# Side-chain requirements of a nanobody against a cupin family protein

The target is a quercetin dioxygenase-like cupin family protein from Actinomycetes, possibly a single domain of it.

Target sequence: MPEIPKLTHVVIDTVETSDIAPGIVRRGLPGGALAARAFDFAPGTTWPEPDHHATDELIYVAEGELLDNGQTFPAGSFLHYHPGSVHQPGTRTGTRILVFSLPHPTPAT

Starting nanobody (VHH) sequence: QVQLVETGGGLVQAGGSLRLSCAASGNILRKYAMGWFRQAPGKQRELVAAITKRGTPNYADSVKGRFTISRDNTKGSVYLQMNSLKPEDTAVYYCAAITISLSEPLERYWGRGTQVTVSS

This is the structural model for those sequences.
Amino acid sequence: MPEIPKLTHVVIDTVETSDIAPGIVRRGLPGGALAARAFDFAPGTTWPEPDHHATDELIYVAEGELLDNGQTFPAGSFLHYHPGSVHQPGTRTGTRILVFSLPHPTPAT
Amino acid sequence: QVQLVETGGGLVQAGGSLRLSCAASGNILRKYAMGWFRQAPGKQRELVAAITKRGTPNYADSVKGRFTISRDNTKGSVYLQMNSLKPEDTAVYYCAAITISLSEPLERYWGRGTQVTVSS
Repeated sequence: MPEIPKLTHVVIDTVETSDIAPGIVRRGLPGGALAARAFDFAPGTTWPEPDHHATDELIYVAEGELLDNGQTFPAGSFLHYHPGSVHQPGTRTGTRILVFSLPHPTPAT
Repeated sequence: QVQLVETGGGLVQAGGSLRLSCAASGNILRKYAMGWFRQAPGKQRELVAAITKRGTPNYADSVKGRFTISRDNTKGSVYLQMNSLKPEDTAVYYCAAITISLSEPLERYWGRGTQVTVSS
């Protein structure tokens, strides 16, 4: 029996979406021990309310731009939101972001 | 346990109005954002209106100005007022409770749905 590759490959555009809010869709991605997901924001959308999180949240801006906390982050930006941060990301022209976090919260020290 | 029960669907002529109600069990409205989805035959289920825990509504472009979502935390209910209905609004409408978080796992719960049919 041939060795099964220890690789999981998905093309993000083919992953089933879940609507989070009008104009915002989520795709769950394989991440093993990490939680990984993609969010697509249509032009002119903003996360529906401030997002509070107890753990580290890593965001990569894959396409377009992300508006957050009065700043604009272009594609290629890598953002580390520290535990206890509050933010409400949006976009003017549309964006795809990748979000990575641990599956269970770790208290800040 | 999460329980969501929709009522208020029916048959209406184009230009008419309907009001959908969703009774939610326990502390659902305190823990989750609430939304109305619809699914027309042969189409994917789409979100048409959502309301955050704090009461901020958001709408799909196709229903803006015609539909109004609201919540009554004391009664544990969510409503969708649908005005100026069009034949393309014909669908099964589902109440949903959903986690709105960038970092937390997605939790989403559905009601059984209520049929809305808009005749021309």

The site combines strand residues, including S18 to A21, R26, R37, F39, D51 and E57, with loop residues such as P22, W47, P48, E49 and P89. It thus offers aromatic and aliphatic surfaces interspersed with charges. Numbering is sequential along each chain and follows no antibody scheme.

Initially, the nanobody's framework residues F37 and L47 rest on target D19, while CDR2 meets target P22, P48 and E49. CDR3, from I98 to R108, supplies the remaining principal contacts.

Every structure and outcome here is a computational prediction, and none is a laboratory measurement. Each step mutates the nanobody and compares the variant with the baseline, the best design up to that point.

## Step 1: K53N and L102F

Combining K53N in CDR2 with L102F in CDR3 gives far lower predicted affinity. In the baseline, K53 only grazes target E49, whereas L102 lies against target F39, W47, D51, E57 and P89 and forms backbone hydrogen bonds to R37 and D51. The variant has no reliable pose. A rigid phenyl ring may fit this enclosed position poorly, although the two mutations cannot be separated.

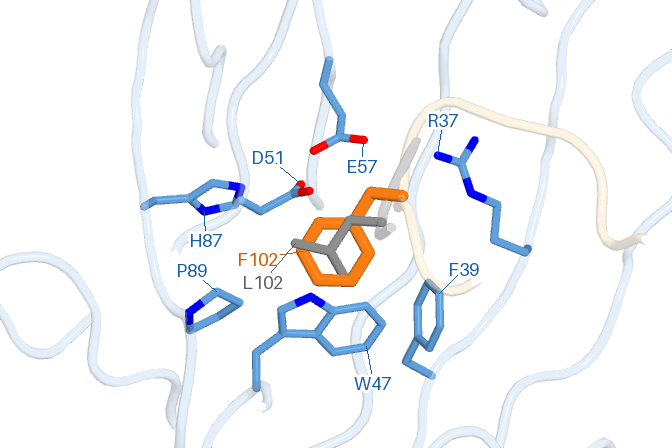
Nanobody L102F near target R37, F39, W47 and E57, with the old side chain gray, the new one orange and target residues blue. Throughout, dashed lines are the polar contacts of just the one model drawn; the text counts only contacts that most of the models share.

## Step 2: S101A and L102G

The CDR3 pair S101A and L102G is far inferior by the score. Nanobody S101 lightly touches target F39, W47 and D51, and alanine removes its hydroxyl. Glycine strips away the leucine side chain and makes the loop more flexible. Lost hydrophobic packing could explain why the variant cannot be placed confidently, but either mutation may contribute.

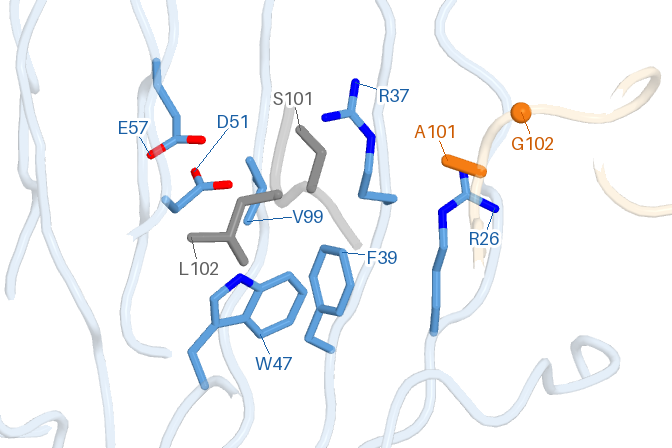
S101A and L102G, laid onto the baseline pose, near target R37, F39, W47 and D51.

## Step 3: L102S and S103Y

With L102S and S103Y, predicted affinity falls steeply. Baseline S103 hydrogen-bonds to target E57 and, through its backbone, to target R37 and S101. The variant, which lacks a dependable pose, puts a small polar residue where leucine meets aromatic rings and a bulky ring where serine sits. Both substitutions plausibly mismatch their surroundings.

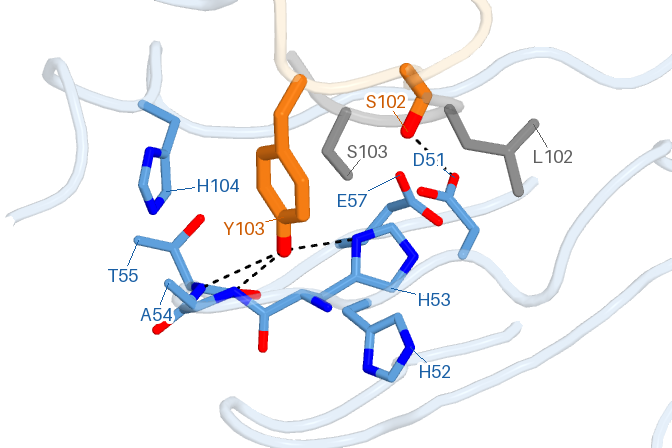
L102S and S103Y near target D51, H53, E57 and H104.

## Step 4: N58Y and L106Y

N58Y in CDR2 and L106Y in CDR3 together are inferior by the score. The original asparagine rests on target P22 and the leucine on target R26. Tyrosine can stack on proline or arginine, yet no convincing complex emerges, perhaps because one or both rings need more room than is available.

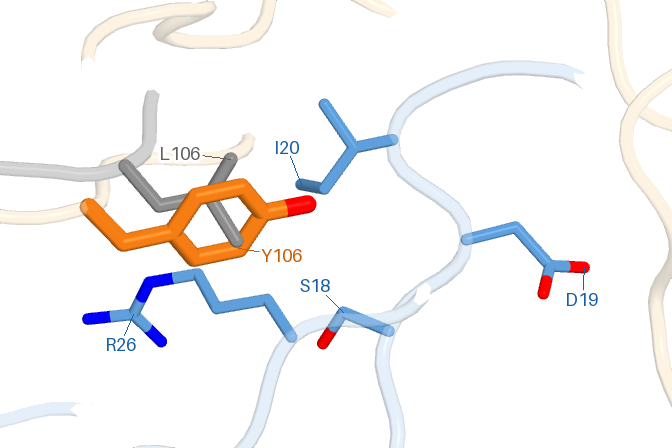
L106Y near target S18, I20 and R26.

## Step 5: R54G and R108E

Introducing R54G in CDR2 and R108E in CDR3 lowers predicted affinity. R54 brushes target E49 and H52, and R108 leans on target S18. The variant's placement is uncertain. Together the mutations shift the charge toward negative beside a site rich in acidic residues, which may be unfavorable.

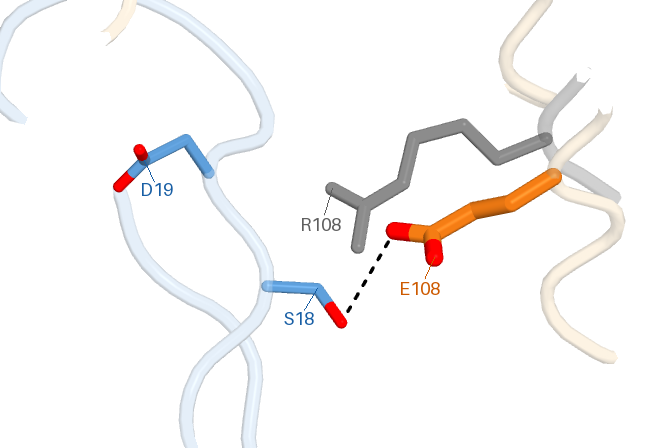
R108E beside target S18 and D19.

## Step 6: I100L

The single CDR3 mutation I100L is far superior by the score and becomes the baseline. Isoleucine packs against target I20, W47 and P48, while leucine keeps W47 and P48 without gaining a partner, so its contacts alone do not explain the improvement. Moving the side-chain branch one carbon away from the backbone may ease the fit or relax the loop.

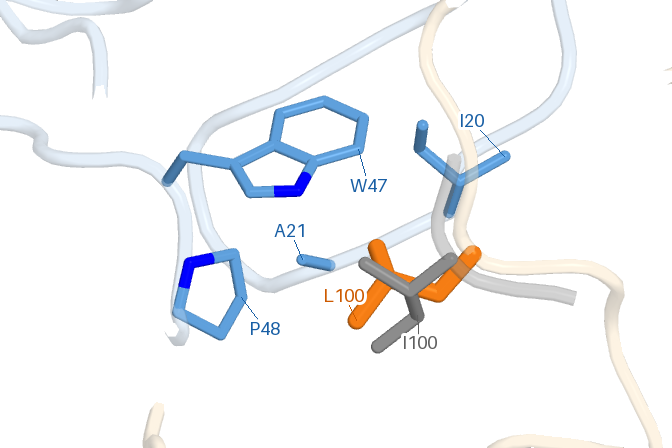
I100L among target I20, A21, W47 and P48.

## Step 7: L100F and R108L

Predicted affinity is much lower when L100F accompanies R108L, and no pose can be trusted. In the new baseline, L100 sits against target W47 and P48, and R108 both touches and hydrogen-bonds to target S18. Phenylalanine may crowd the first position, while leucine cannot make the side-chain hydrogen bond at the second. Their shares of the loss are unknown.

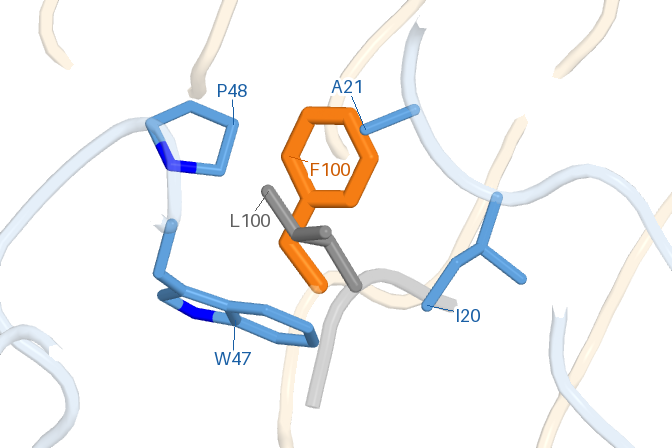
L100F among target I20, A21, W47 and P48.

## Step 8: T52Y and L106Q

The variant carrying T52Y in CDR2 and L106Q in CDR3 is far inferior by the score. T52 fits against target P48 and E49 and hydrogen-bonds to the latter, an arrangement that the much longer tyrosine probably cannot copy. Glutamine makes the residue facing target R26 polar. Without a credible pose, both explanations remain tentative.

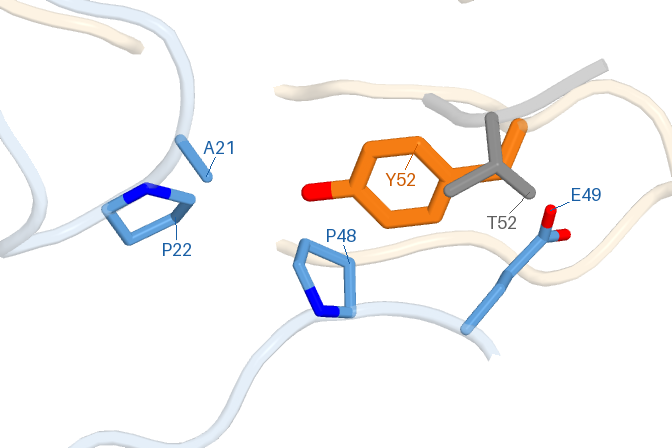
T52Y near target A21, P22, P48 and E49.

## Step 9: S103I

S103I leaves predicted affinity essentially unchanged, and the baseline keeps serine. Isoleucine retains the backbone hydrogen bond to target R37 but loses the bonds to target E57 and S101, packing instead against those residues and H53. Nonpolar contact appears to compensate for the polar interactions, so the hydroxyl seems dispensable.

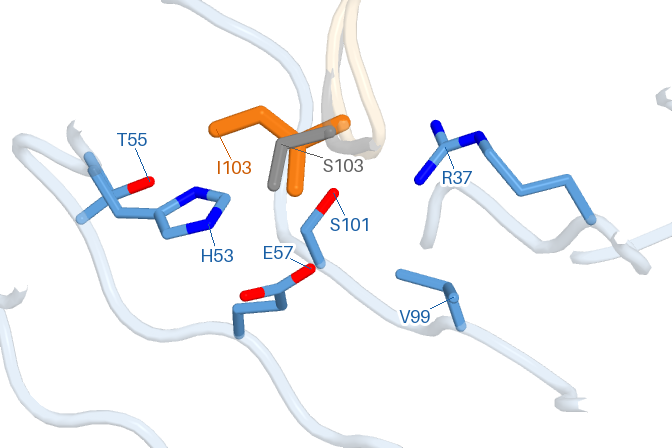
S103I near target R37, H53, E57 and S101.

## Step 10: L106G

On its own, L106G lowers predicted affinity sharply. Glycine scarcely reaches target R26, on which leucine rests, and nanobody L102 also loses its packing against target E57. A new hydrogen bond from R108 to the backbone of target D19 does not make up for this. L106 probably both covers the arginine and steadies the neighboring part of CDR3.

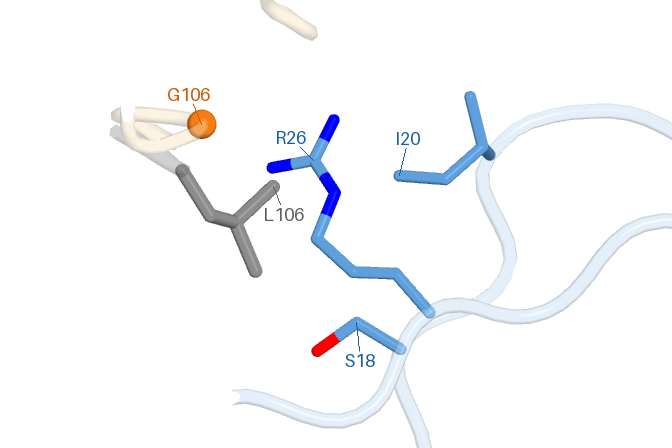
L106G near target S18, I20 and R26.

## Step 11: R54G and R108E

R54G and R108E, now applied to the L100 baseline, are again inferior by the score. This time the complex is interpretable. G54 replaces arginine's packing on target E49 with a backbone hydrogen bond, E108 hydrogen-bonds to target S18 without arginine's packing, and L102 gains a backbone bond to target D51. These bonds may not repay the lost side-chain contact and the positive charge near E49.

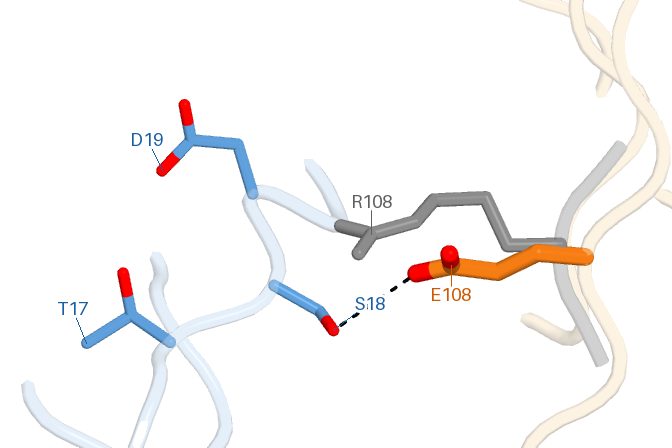
R108E beside target T17, S18 and D19.

## Step 12: A33S and N58S

A33S in CDR1 with N58S in CDR2 yields higher predicted affinity, and both are carried forward. Position 33 has no consistent target contact before or after, and S58 rests on target P22 just as asparagine does. The contacts therefore leave the gain unexplained, and neither serine can be credited individually.

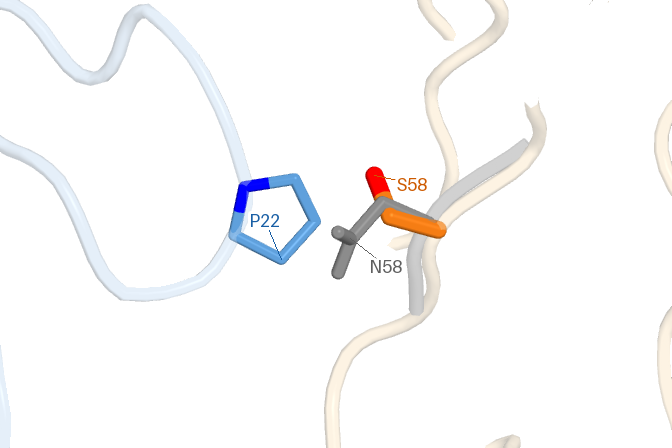
N58S beside target P22.

## Step 13: S103V and R108E

The CDR3 mutations S103V and R108E are together superior by the score and enter the baseline. Valine keeps the backbone bond to target R37 and trades serine's other hydrogen bonds for packing on target E57 and S101. R108 by now only skims target S18 and D19, and glutamate only skims S18. Elsewhere, nanobody T56 gains a hydrogen bond to target E49, and L100 packs on I20 again.

The compact valine may let the loop settle better, although its effect is not isolated. Because R108E appears in both a gain and two losses, those losses may owe more to R54G.

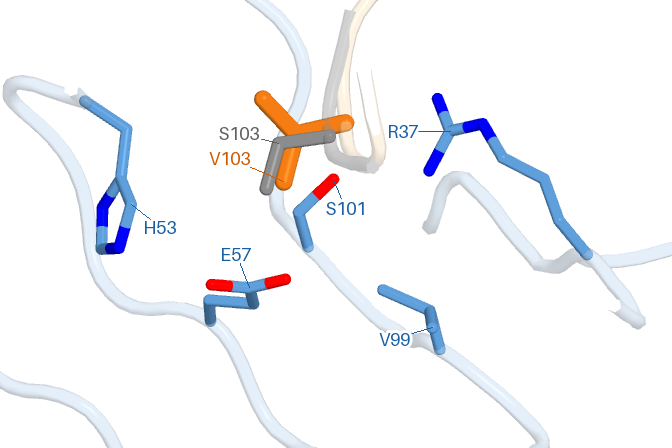
S103V near target R37, H53, E57 and S101.

## Step 14: L102R and P105A

For L102R with P105A, both in CDR3, predicted affinity is far lower and the binding mode is unresolved. Baseline L102 packs among target F39, W47, E57 and P89, with its backbone bonded to R37. Arginine might pair with E57, but it would bring a long, charged chain among nonpolar groups and near target R37. P105 hardly touches target R26, though replacing it could loosen the loop.

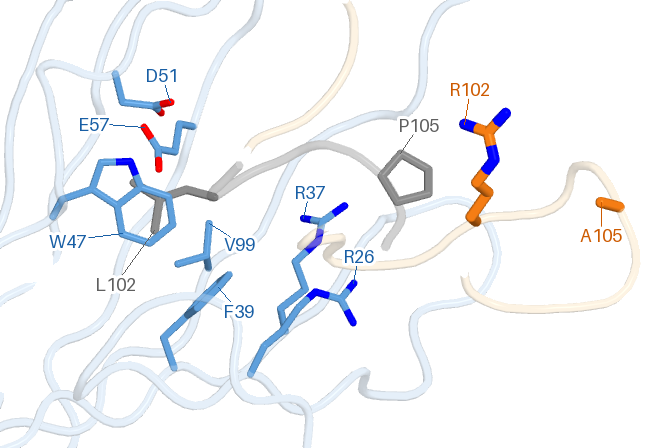
L102R and P105A, laid onto the baseline pose, near target R26, R37, W47 and E57.

## Step 15: S101P

S101P alone is far inferior by the score. Although this nanobody serine has only marginal contact with target F39, W47 and D51, the variant has no well-defined pose. Proline removes the hydroxyl and backbone NH and restricts rotation, so it probably disturbs the loop between L100 and L102.

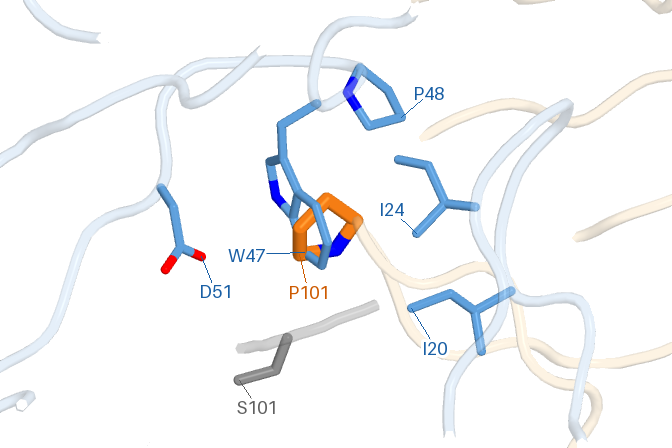
S101P, laid onto the baseline pose, near target W47, P48 and D51.

## Step 16: Y59G and S101M

Pairing Y59G in CDR2 with S101M brings a large drop in predicted affinity. Both original residues are peripheral, Y59 to target P22 and S101 to target F39, W47 and D51, so lost contacts hardly explain the unreliable pose. Glycine may weaken the nanobody's own strand, or methionine may be unable to stand in for a small polar residue.

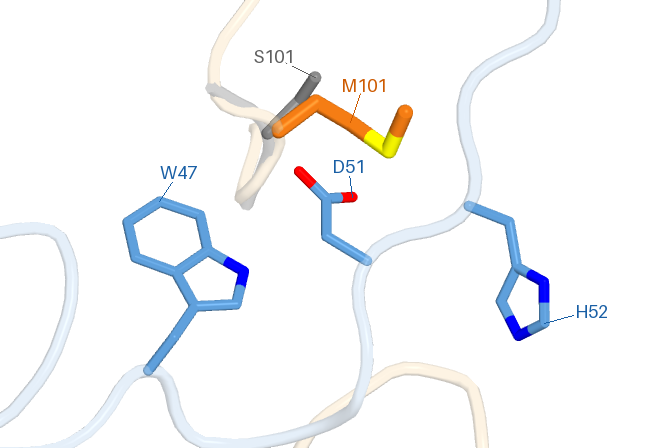
S101M near target W47, D51 and H52.

## Step 17: S101F and V103P

S101F combined with V103P is far inferior by the score, with no confidently modelled complex. Phenylalanine adds bulk where serine just reaches target F39, W47 and D51. Proline could reshape the backbone that bonds to target R37 and disturb valine's packing on target E57 and S101. Either change might displace L102 between them.

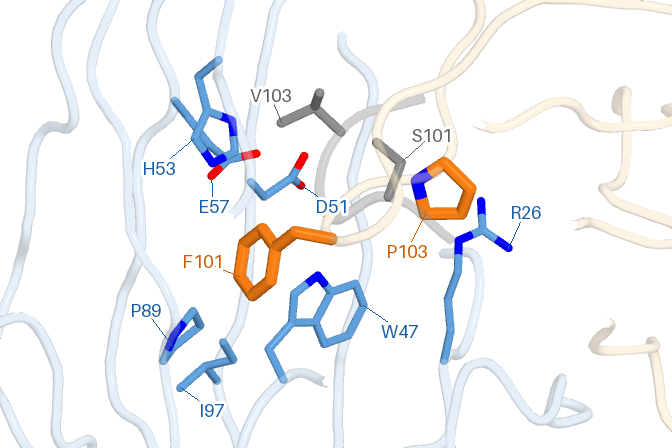
S101F and V103P near target W47, D51, H53 and E57.

## The resulting design and the target's preferences

The best design overall comes from step 13 and carries A33S, N58S, I100L, S103V and R108E. Its predicted affinity is far higher than that of the starting nanobody, and its interface is modelled with confidence.

Final sequence: QVQLVETGGGLVQAGGSLRLSCAASGNILRKYSMGWFRQAPGKQRELVAAITKRGTPSYADSVKGRFTISRDNTKGSVYLQMNSLKPEDTAVYYCAAITLSLVEPLEEYWGRGTQVTVSS

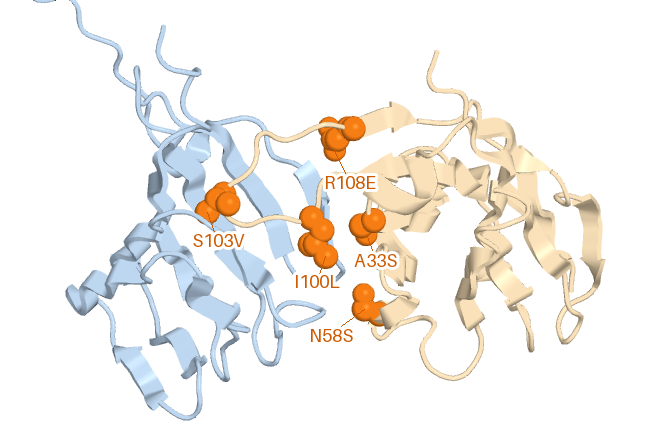
The whole final complex, with the target pale blue, the nanobody pale orange and side chains that differ from the start as orange spheres.

The predictions favor an interface carried by aliphatic CDR3 side chains. Leucine at position 100, against target I20, W47 and P48, gives the clearest single gain. Leucine is also preferred at 106, over target R26, and at 102, among target F39, W47, E57 and P89, although 102 is only ever mutated in pairs. Position 103 accepts serine, isoleucine or valine, each preserving the backbone bond to target R37. Serine is best retained at nanobody position 101, seemingly for the sake of loop shape.

Around this core, the favored design places T52, R54 and T56 against target E49, and a small serine at 58 on target P22. Position 108 tolerates glutamate when paired with V103. Nanobody I98 on target I20, and framework F37 and L47 on target D19, persist but are untested.

The predictions argue most directly against proline at 101 and glycine at 106. Paired mutations also caution against new aromatic rings at the interface, small or charged residues at 102, proline at 103 and glycine at 54. On the whole, they favor closely fitting, moderately sized side chains that preserve the shape of CDR3.